Changing a nanobody against a stress-response A/B barrel protein

The target was a stress-response A/B barrel domain-containing protein from Dikarya: MTIVHIVLFEFKPTVGLATIQDVCSRMLNLRTQCIHPTSQKPYIRASSGGRDNSPEGQQGGFSHGFVVEFENEDDRKYYLEKDPAHLSFVKSLDGIMQRARIVDYEPGVF

The starting nanobody, numbered sequentially along its chain, was: QVQLQESGGGLVQAGGSLRLSCTTSGFIFSRFTMSWFRQAPGEEREFVGAISGLGGNTYYADSVKGRFTISRDNAKNTFYLQMNSLKTEDTAVYYCAAGLFRNTDADGYDYWGQGTQVTVSS

The predicted pose of the binder on its target:
Amino acid sequence: MTIVHIVLFEFKPTVGLATIQDVCSRMLNLRTQCIHPTSQKPYIRASSGGRDNSPEGQQGGFSHGFVVEFENEDDRKYYLEKDPAHLSFVKSLDGIMQRARIVDYEPGVF
Amino acid sequence: QVQLQESGGGLVQAGGSLRLSCTTSGFIFSRFTMSWFRQAPGEEREFVGAISGLGGNTYYADSVKGRFTISRDNAKNTFYLQMNSLKTEDTAVYYCAAGLFRNTDADGYDYWGQGTQVTVSS
């Protein structure tokens, strides 16, 4: 069953635009860099993201959002716990990121 | 449900030592930065130190550097604070906190324990 993984980022106020753009590019590149050890193929089904442009003012300080899709729970588990590309990316955010907010769901499961 | 539970607080003489523990459940512990904060009566929560989830880097407030040591045991989902050379100024309620990234600001942490009292007598 498809898993939707939503990530919101708030960058530290001292972080400049070039660094923000680099982080966002690297986040999107995970789709090609995250390779499943068994299949030796990319396993992220879909990935997108962008800078917030909502006029509603309900962002809560988060400036960027990303949506990542997995085919199943096992792929998400590998991504979160083992995938060296993903873990290296997360480690690189120390000192750059203020907060993240993460929500996951299976479409249609309420 | 995410839970953080502090233990190990108590009364200790100045110059003494105390070790606090924070046991956790409900999240992937190895992915979270864990931090200790403390709060004396009438004051805001003060950053004590943090240890990153990935890489295990430690960070300390200047007021405790050299006296306090932070560590974690990912196999036991437990986070520790070793406090040595305690001073009366260290008297406070100590809280463990969890967030994805290192912050010295309390607002950067998503989950909090209920606190454990540390009292340092002269």

All structures and binding outcomes here were computed predictions, not measurements.

Carrying G55Y, the binder of step 1 was predicted to bind less well than the starting template. Its Gly55, in CDR2, had only grazed target Lys91, and the variant could not be placed reliably. A tyrosine ring may have been too bulky there, or the loop may have needed glycine's flexibility.

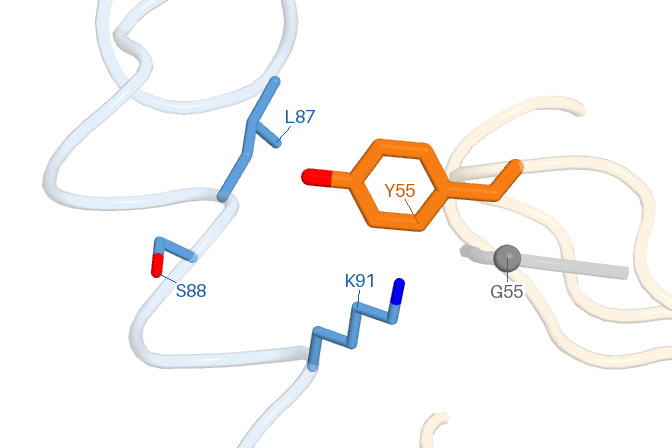
G55Y near target Leu87, Ser88 and Lys91, with the old residue gray, the new one orange and the target's residues blue. Dashes in these pictures mark polar contacts in a single prediction; the text goes by what most predictions agree on, which may be fewer bonds.

In silico, S52Y with G108W lowered affinity in step 2. Binder Ser52, in CDR2, had brushed target Asp94, and Gly108, in CDR3, had brushed target Gln98 and Arg99. With no dependable structure for the variant, neither large aromatic could be singled out as the cause.

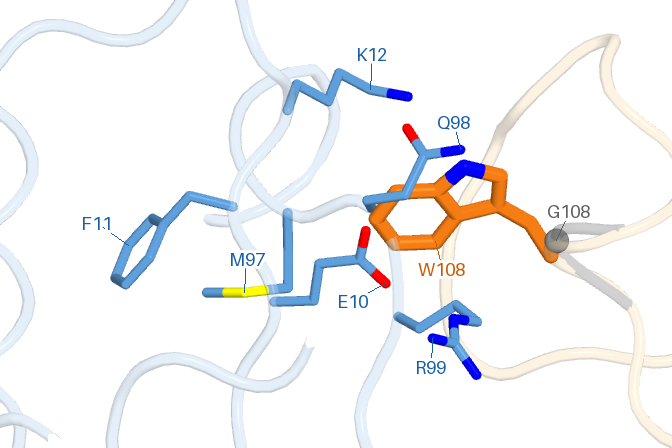
G108W, overlaid on the template's pose, with target Glu10, Lys12, Gln98 and Arg99.

In step 3, I28T with D107E weakened predicted binding. Binder Ile28, in CDR1, had rested against target Leu80, while Asp107, in CDR3, scarcely reached target Arg99. The new contacts were uncertain, but a smaller, more polar threonine was plausibly a poorer partner for leucine.

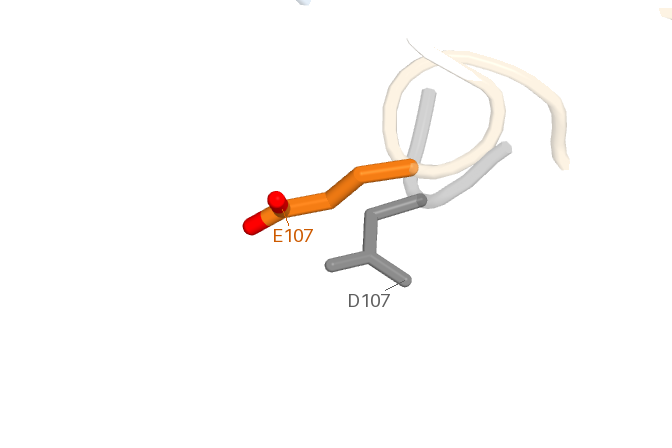
D107E, with no target residue near enough to draw.

With I28K and R102E in step 4, the binder fell below the template in predicted binding. Its CDR3 residue Arg102 had formed a salt bridge with target Asp94 and a backbone hydrogen bond to target Lys12. No reliable pose emerged, but glutamate could have repelled Asp94, and lysine would have brought a charge to the hydrophobic contact with target Leu80.

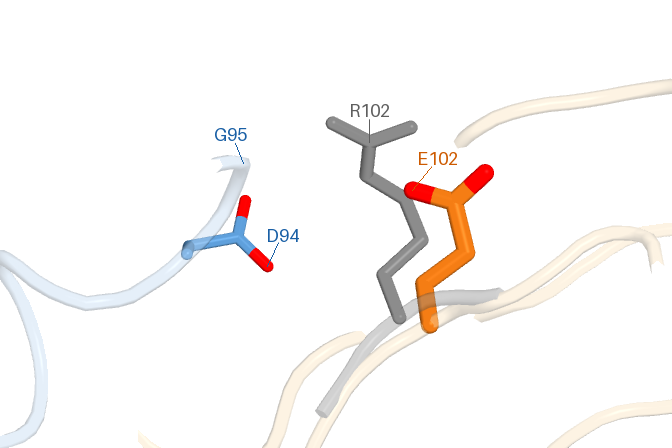
R102E, overlaid on the template's pose, with target Asp94 and Gly95.

In step 5, I28F with N103W was expected to lower affinity. Binder Asn103, in CDR3, had hydrogen bonded to target Lys12 and the backbone of Gln98. Tryptophan probably could not reproduce those bonds, and phenylalanine may have fitted target Leu80 poorly, though the modelled complex was too uncertain to tell.

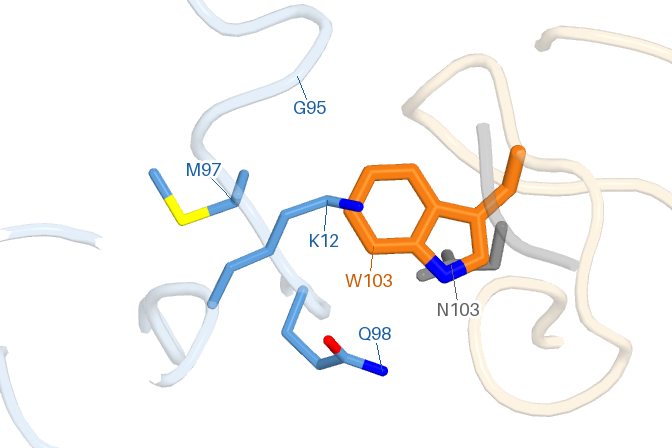
N103W among target Lys12, Gly95, Met97 and Gln98.

F101W with R102A weakened modelled binding in step 6. Binder Phe101, in CDR3, had nestled among target Leu93, Met97, Arg99 and Ala100, where a larger ring might not fit. Alanine also removed the charge that had paired with target Asp94. Either could explain why the variant found no convincing placement.

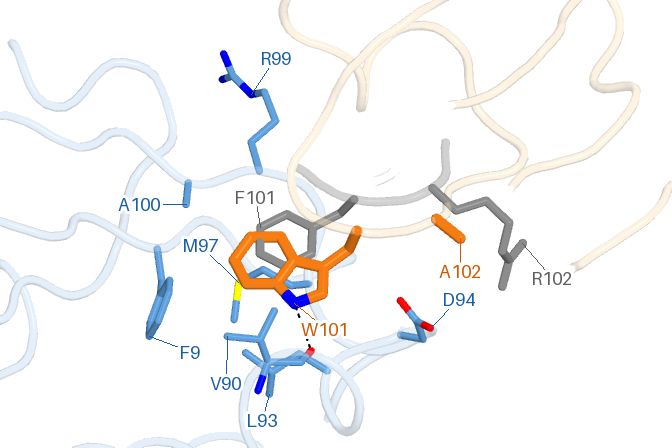
F101W and R102A with target Leu93, Asp94, Met97, Arg99 and Ala100.

Carrying R31L and L54V, the binder of step 7 improved in predicted binding and became the template. In CDR1, Arg31 had leaned on target Val90, whereas Leu31 lay against target Leu80. In CDR2, Val54 kept leucine's contacts with target Leu87 and Val90 and added Lys91. Compact nonpolar side chains seemed to suit this largely hydrophobic helical surface, although neither change was tested alone.

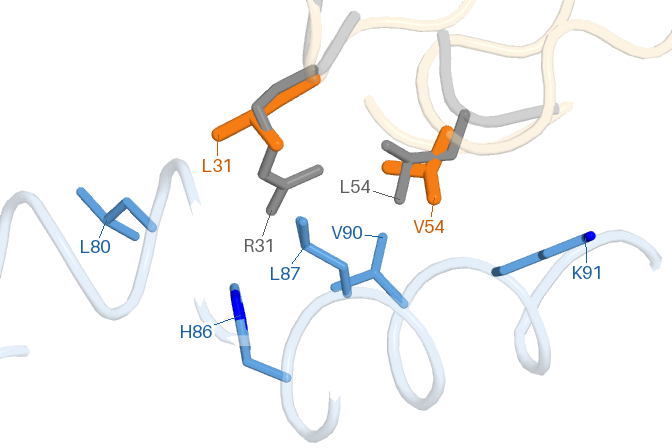
L54V and R31L with target Leu80, Leu87, Val90 and Lys91.

In silico, L100Y with N103Q left affinity about the same in step 8, and the template was kept. In CDR3, Tyr100 met target Ile102 as leucine had. Binder Gln103 retained asparagine's hydrogen bonds, added bonds to target Gln98 and the Met97 backbone, and lay against Gln98. The extra contacts brought no evident gain.

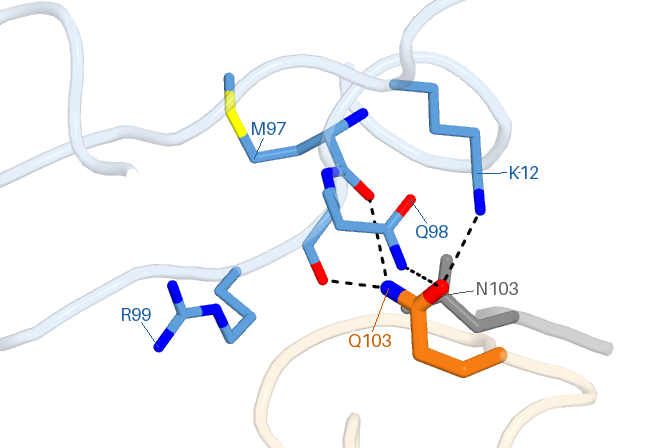
N103Q with target Lys12, Met97, Gln98 and Arg99.

In step 9, V54Q with R102K weakened predicted binding. Binder Gln54 kept target Leu87 but lost Val90 and Lys91. Binder Lys102 still touched target Asp94, with a backbone hydrogen bond in place of the salt bridge. Binder Tyr59, in CDR2, also lost its hydrogen bond to Asp94. A new bond from binder Asp105 to target Gln98 apparently did not make up for these losses.

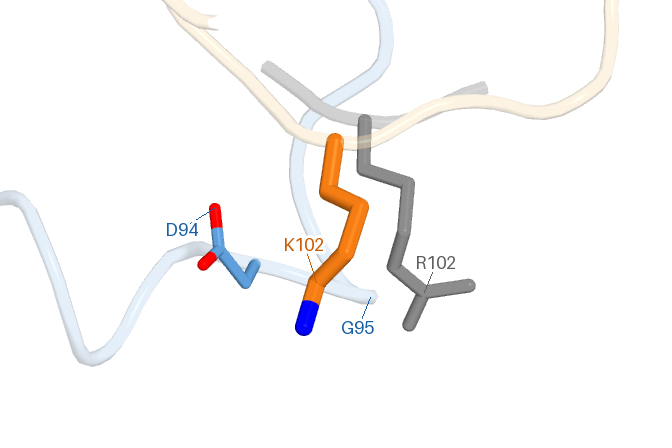
R102K beside target Asp94 and Gly95.

With F101Q and G108A in step 10, the binder was predicted to bind far less well than the template, and its position became uncertain. Binder Gly108 had only skimmed target Gln98, so the likelier cause was the loss of the Phe101 ring from the hydrophobic patch around target Leu93 and Met97. The alanine could also have contributed.

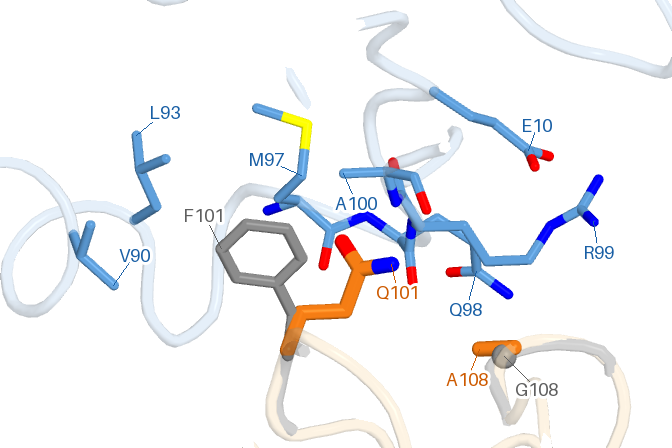
F101Q and G108A, overlaid on the template's pose, with target Leu93, Met97, Gln98, Arg99 and Ala100.

In step 11, G108W was computed to raise affinity, and it entered the template. Where glycine had hardly reached target Gln98, tryptophan spread across Glu10, Gln98 and Arg99, probably covering the carbon portions of those long side chains. Binder Asn103 gained a hydrogen bond to target Gln98 and lost that to Lys12. Success alone suggested that the trouble in step 2 lay with S52Y, the pairing or the older template.

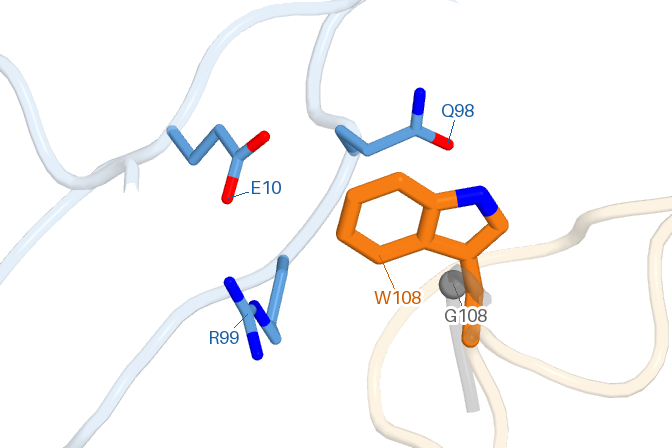
G108W with target Glu10, Gln98 and Arg99.

I28L with L100P greatly weakened predicted binding in step 12. Binder Ile28 had sat against target Leu80, and Leu100 had lightly touched target Ala100 and Ile102. The variant gave no trustworthy structure. Proline may have distorted the CDR3 backbone next to Phe101, though the altered branching at position 28 could also have mattered.

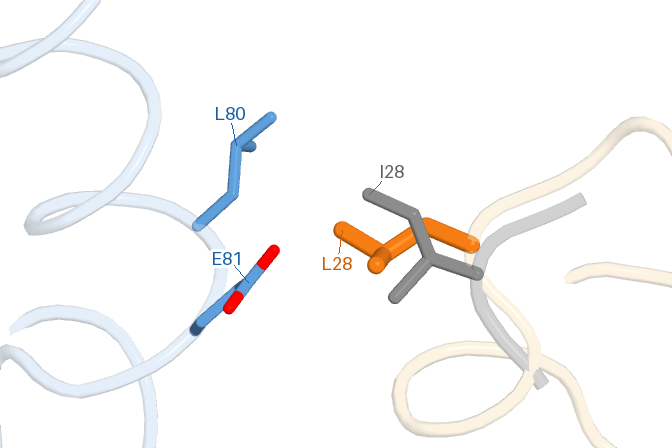
I28L beside target Leu80 and Glu81.

Carrying S52Y and D107Q, the binder of step 13 was severely impaired in modelled binding. Its Ser52 had made only glancing contact with target Asp94, and its Asp107 had no lasting partner on the target. These contacts did not explain the drop, and the variant could not be placed with confidence. Crowding by the tyrosine was one possibility.

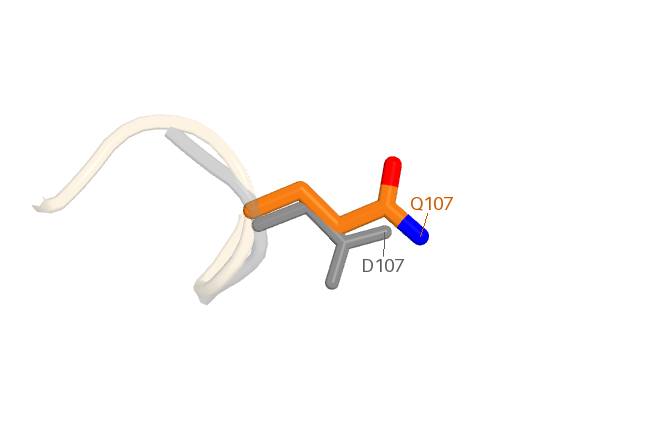
D107Q, overlaid on the template's pose, with no target residue near enough to draw.

In silico, D105E with D107Q raised affinity in step 14, and both changes joined the template. Neither CDR3 position held a steady contact with the target before or after, although binder Asn103 regained its hydrogen bond to target Lys12. The benefit may have been indirect, through loop shape or reduced negative charge. It also cast suspicion on S52Y in step 13.

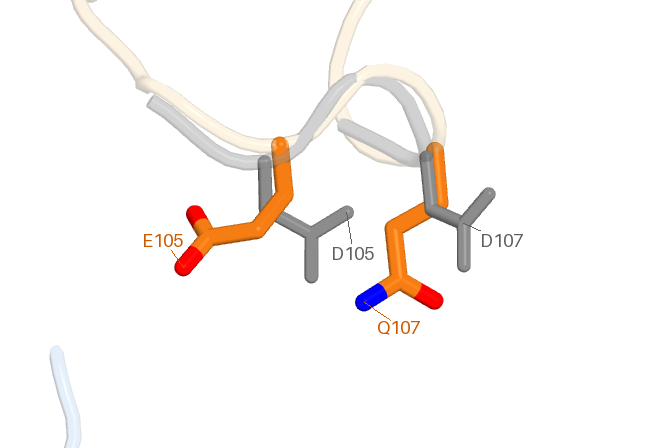
D105E and D107Q, with no target residue near enough to draw.

In step 15, Y59E with N103L weakened predicted binding. Binder Glu59 lost tyrosine's hydrogen bond to target Asp94. Binder Leu103 lay against target Gln98 but gave up asparagine's hydrogen bonds to that residue and Lys12, and binder Arg102 lost its backbone bond to Lys12. This polar edge of the site seemed to need hydrogen bonding partners.

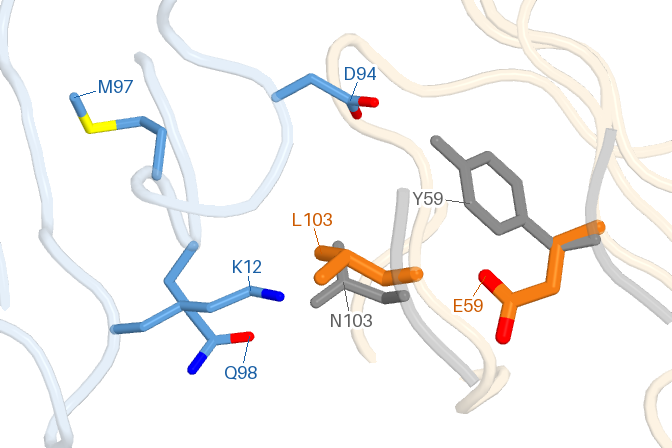
N103L and Y59E with target Lys12, Asp94, Met97 and Gln98.

With V54A in step 16, the binder was poorer than the template in predicted binding. Valine had touched target Leu87, Val90 and Lys91, whereas alanine kept only Lys91. As the sole change, it suggested that position 54 needed enough nonpolar bulk to reach the helix's hydrophobic residues.

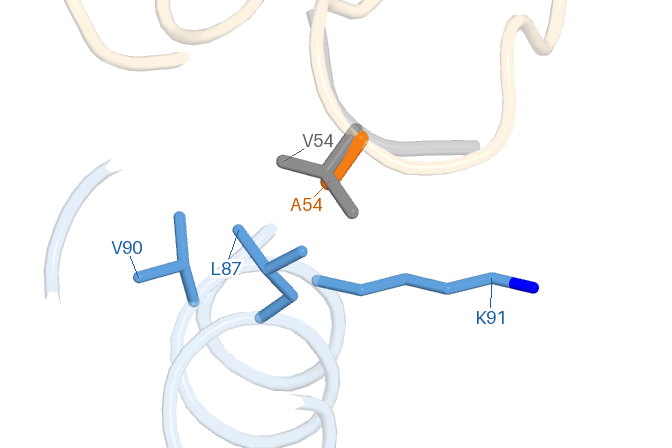
V54A with target Leu87, Val90 and Lys91.

In step 17, S52Y with Y59M was predicted to raise affinity, and both changes were kept. Binder Ser52 had no steady contact, but Tyr52 hydrogen bonded to the backbone of target Val90 and lay against Lys91 and Asp94. Binder Met59 made no lasting contact, and binder Asn57 replaced Tyr59 as a hydrogen bond partner for Asp94. Binder Asn103 lost its bond to the target's Gln98 backbone. S52Y had fared badly both times Tyr59 was present, so methionine may have made room for it, although the other changes and the templates also differed.

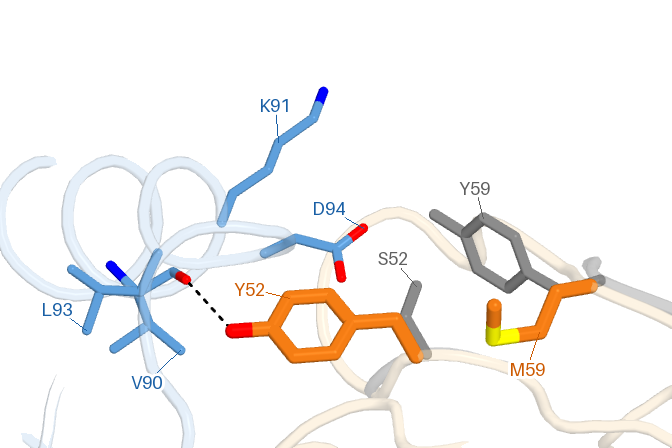
S52Y and Y59M with target Val90, Lys91, Leu93 and Asp94.

The best design carried R31L, S52Y, L54V, Y59M, D105E, D107Q and G108W. It had a confidently modelled interface and was predicted to bind far better than the start.

Its sequence was: QVQLQESGGGLVQAGGSLRLSCTTSGFIFSLFTMSWFRQAPGEEREFVGAIYGVGGNTMYADSVKGRFTISRDNAKNTFYLQMNSLKTEDTAVYYCAAGLFRNTEAQWYDYWGQGTQVTVSS

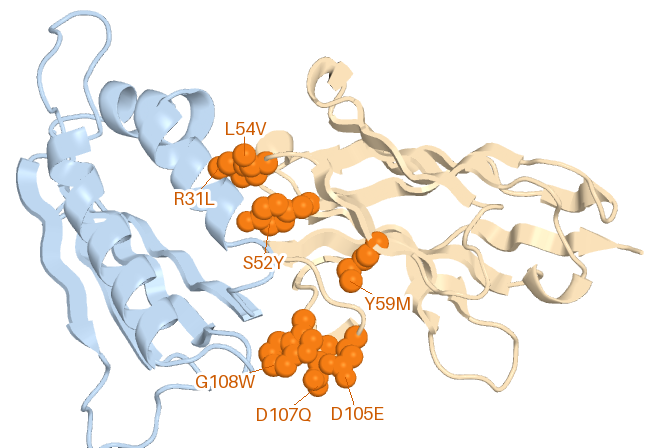
The final complex, with the target pale blue, the binder pale orange and the side chains that differ from the start as orange spheres.

The predictions favored a binder that covered the target's helical surface with aliphatic side chains: Ile28 and Leu31 against target Leu80, and Val54 against target Leu87, Val90 and Lys91. They favored aromatics alongside, with Phe101 at target Leu93 and Met97, Trp108 across target Glu10, Gln98 and Arg99, and Tyr52, when accompanied by Met59, at target Lys91 and Asp94. Polar partners completed the site, as binder Arg102 and Asn57 engaged target Asp94 and an amide at position 103 bonded to target Lys12 and Gln98.

The clearest things to avoid, according to the predictions, were alanine at binder position 54 and tyrosine at 55. With less certainty, because the changes came in pairs, they also argued against replacing Ile28, Phe101 or Arg102, and against a polar residue at 54, proline at 100 or a hydrophobic residue at 103.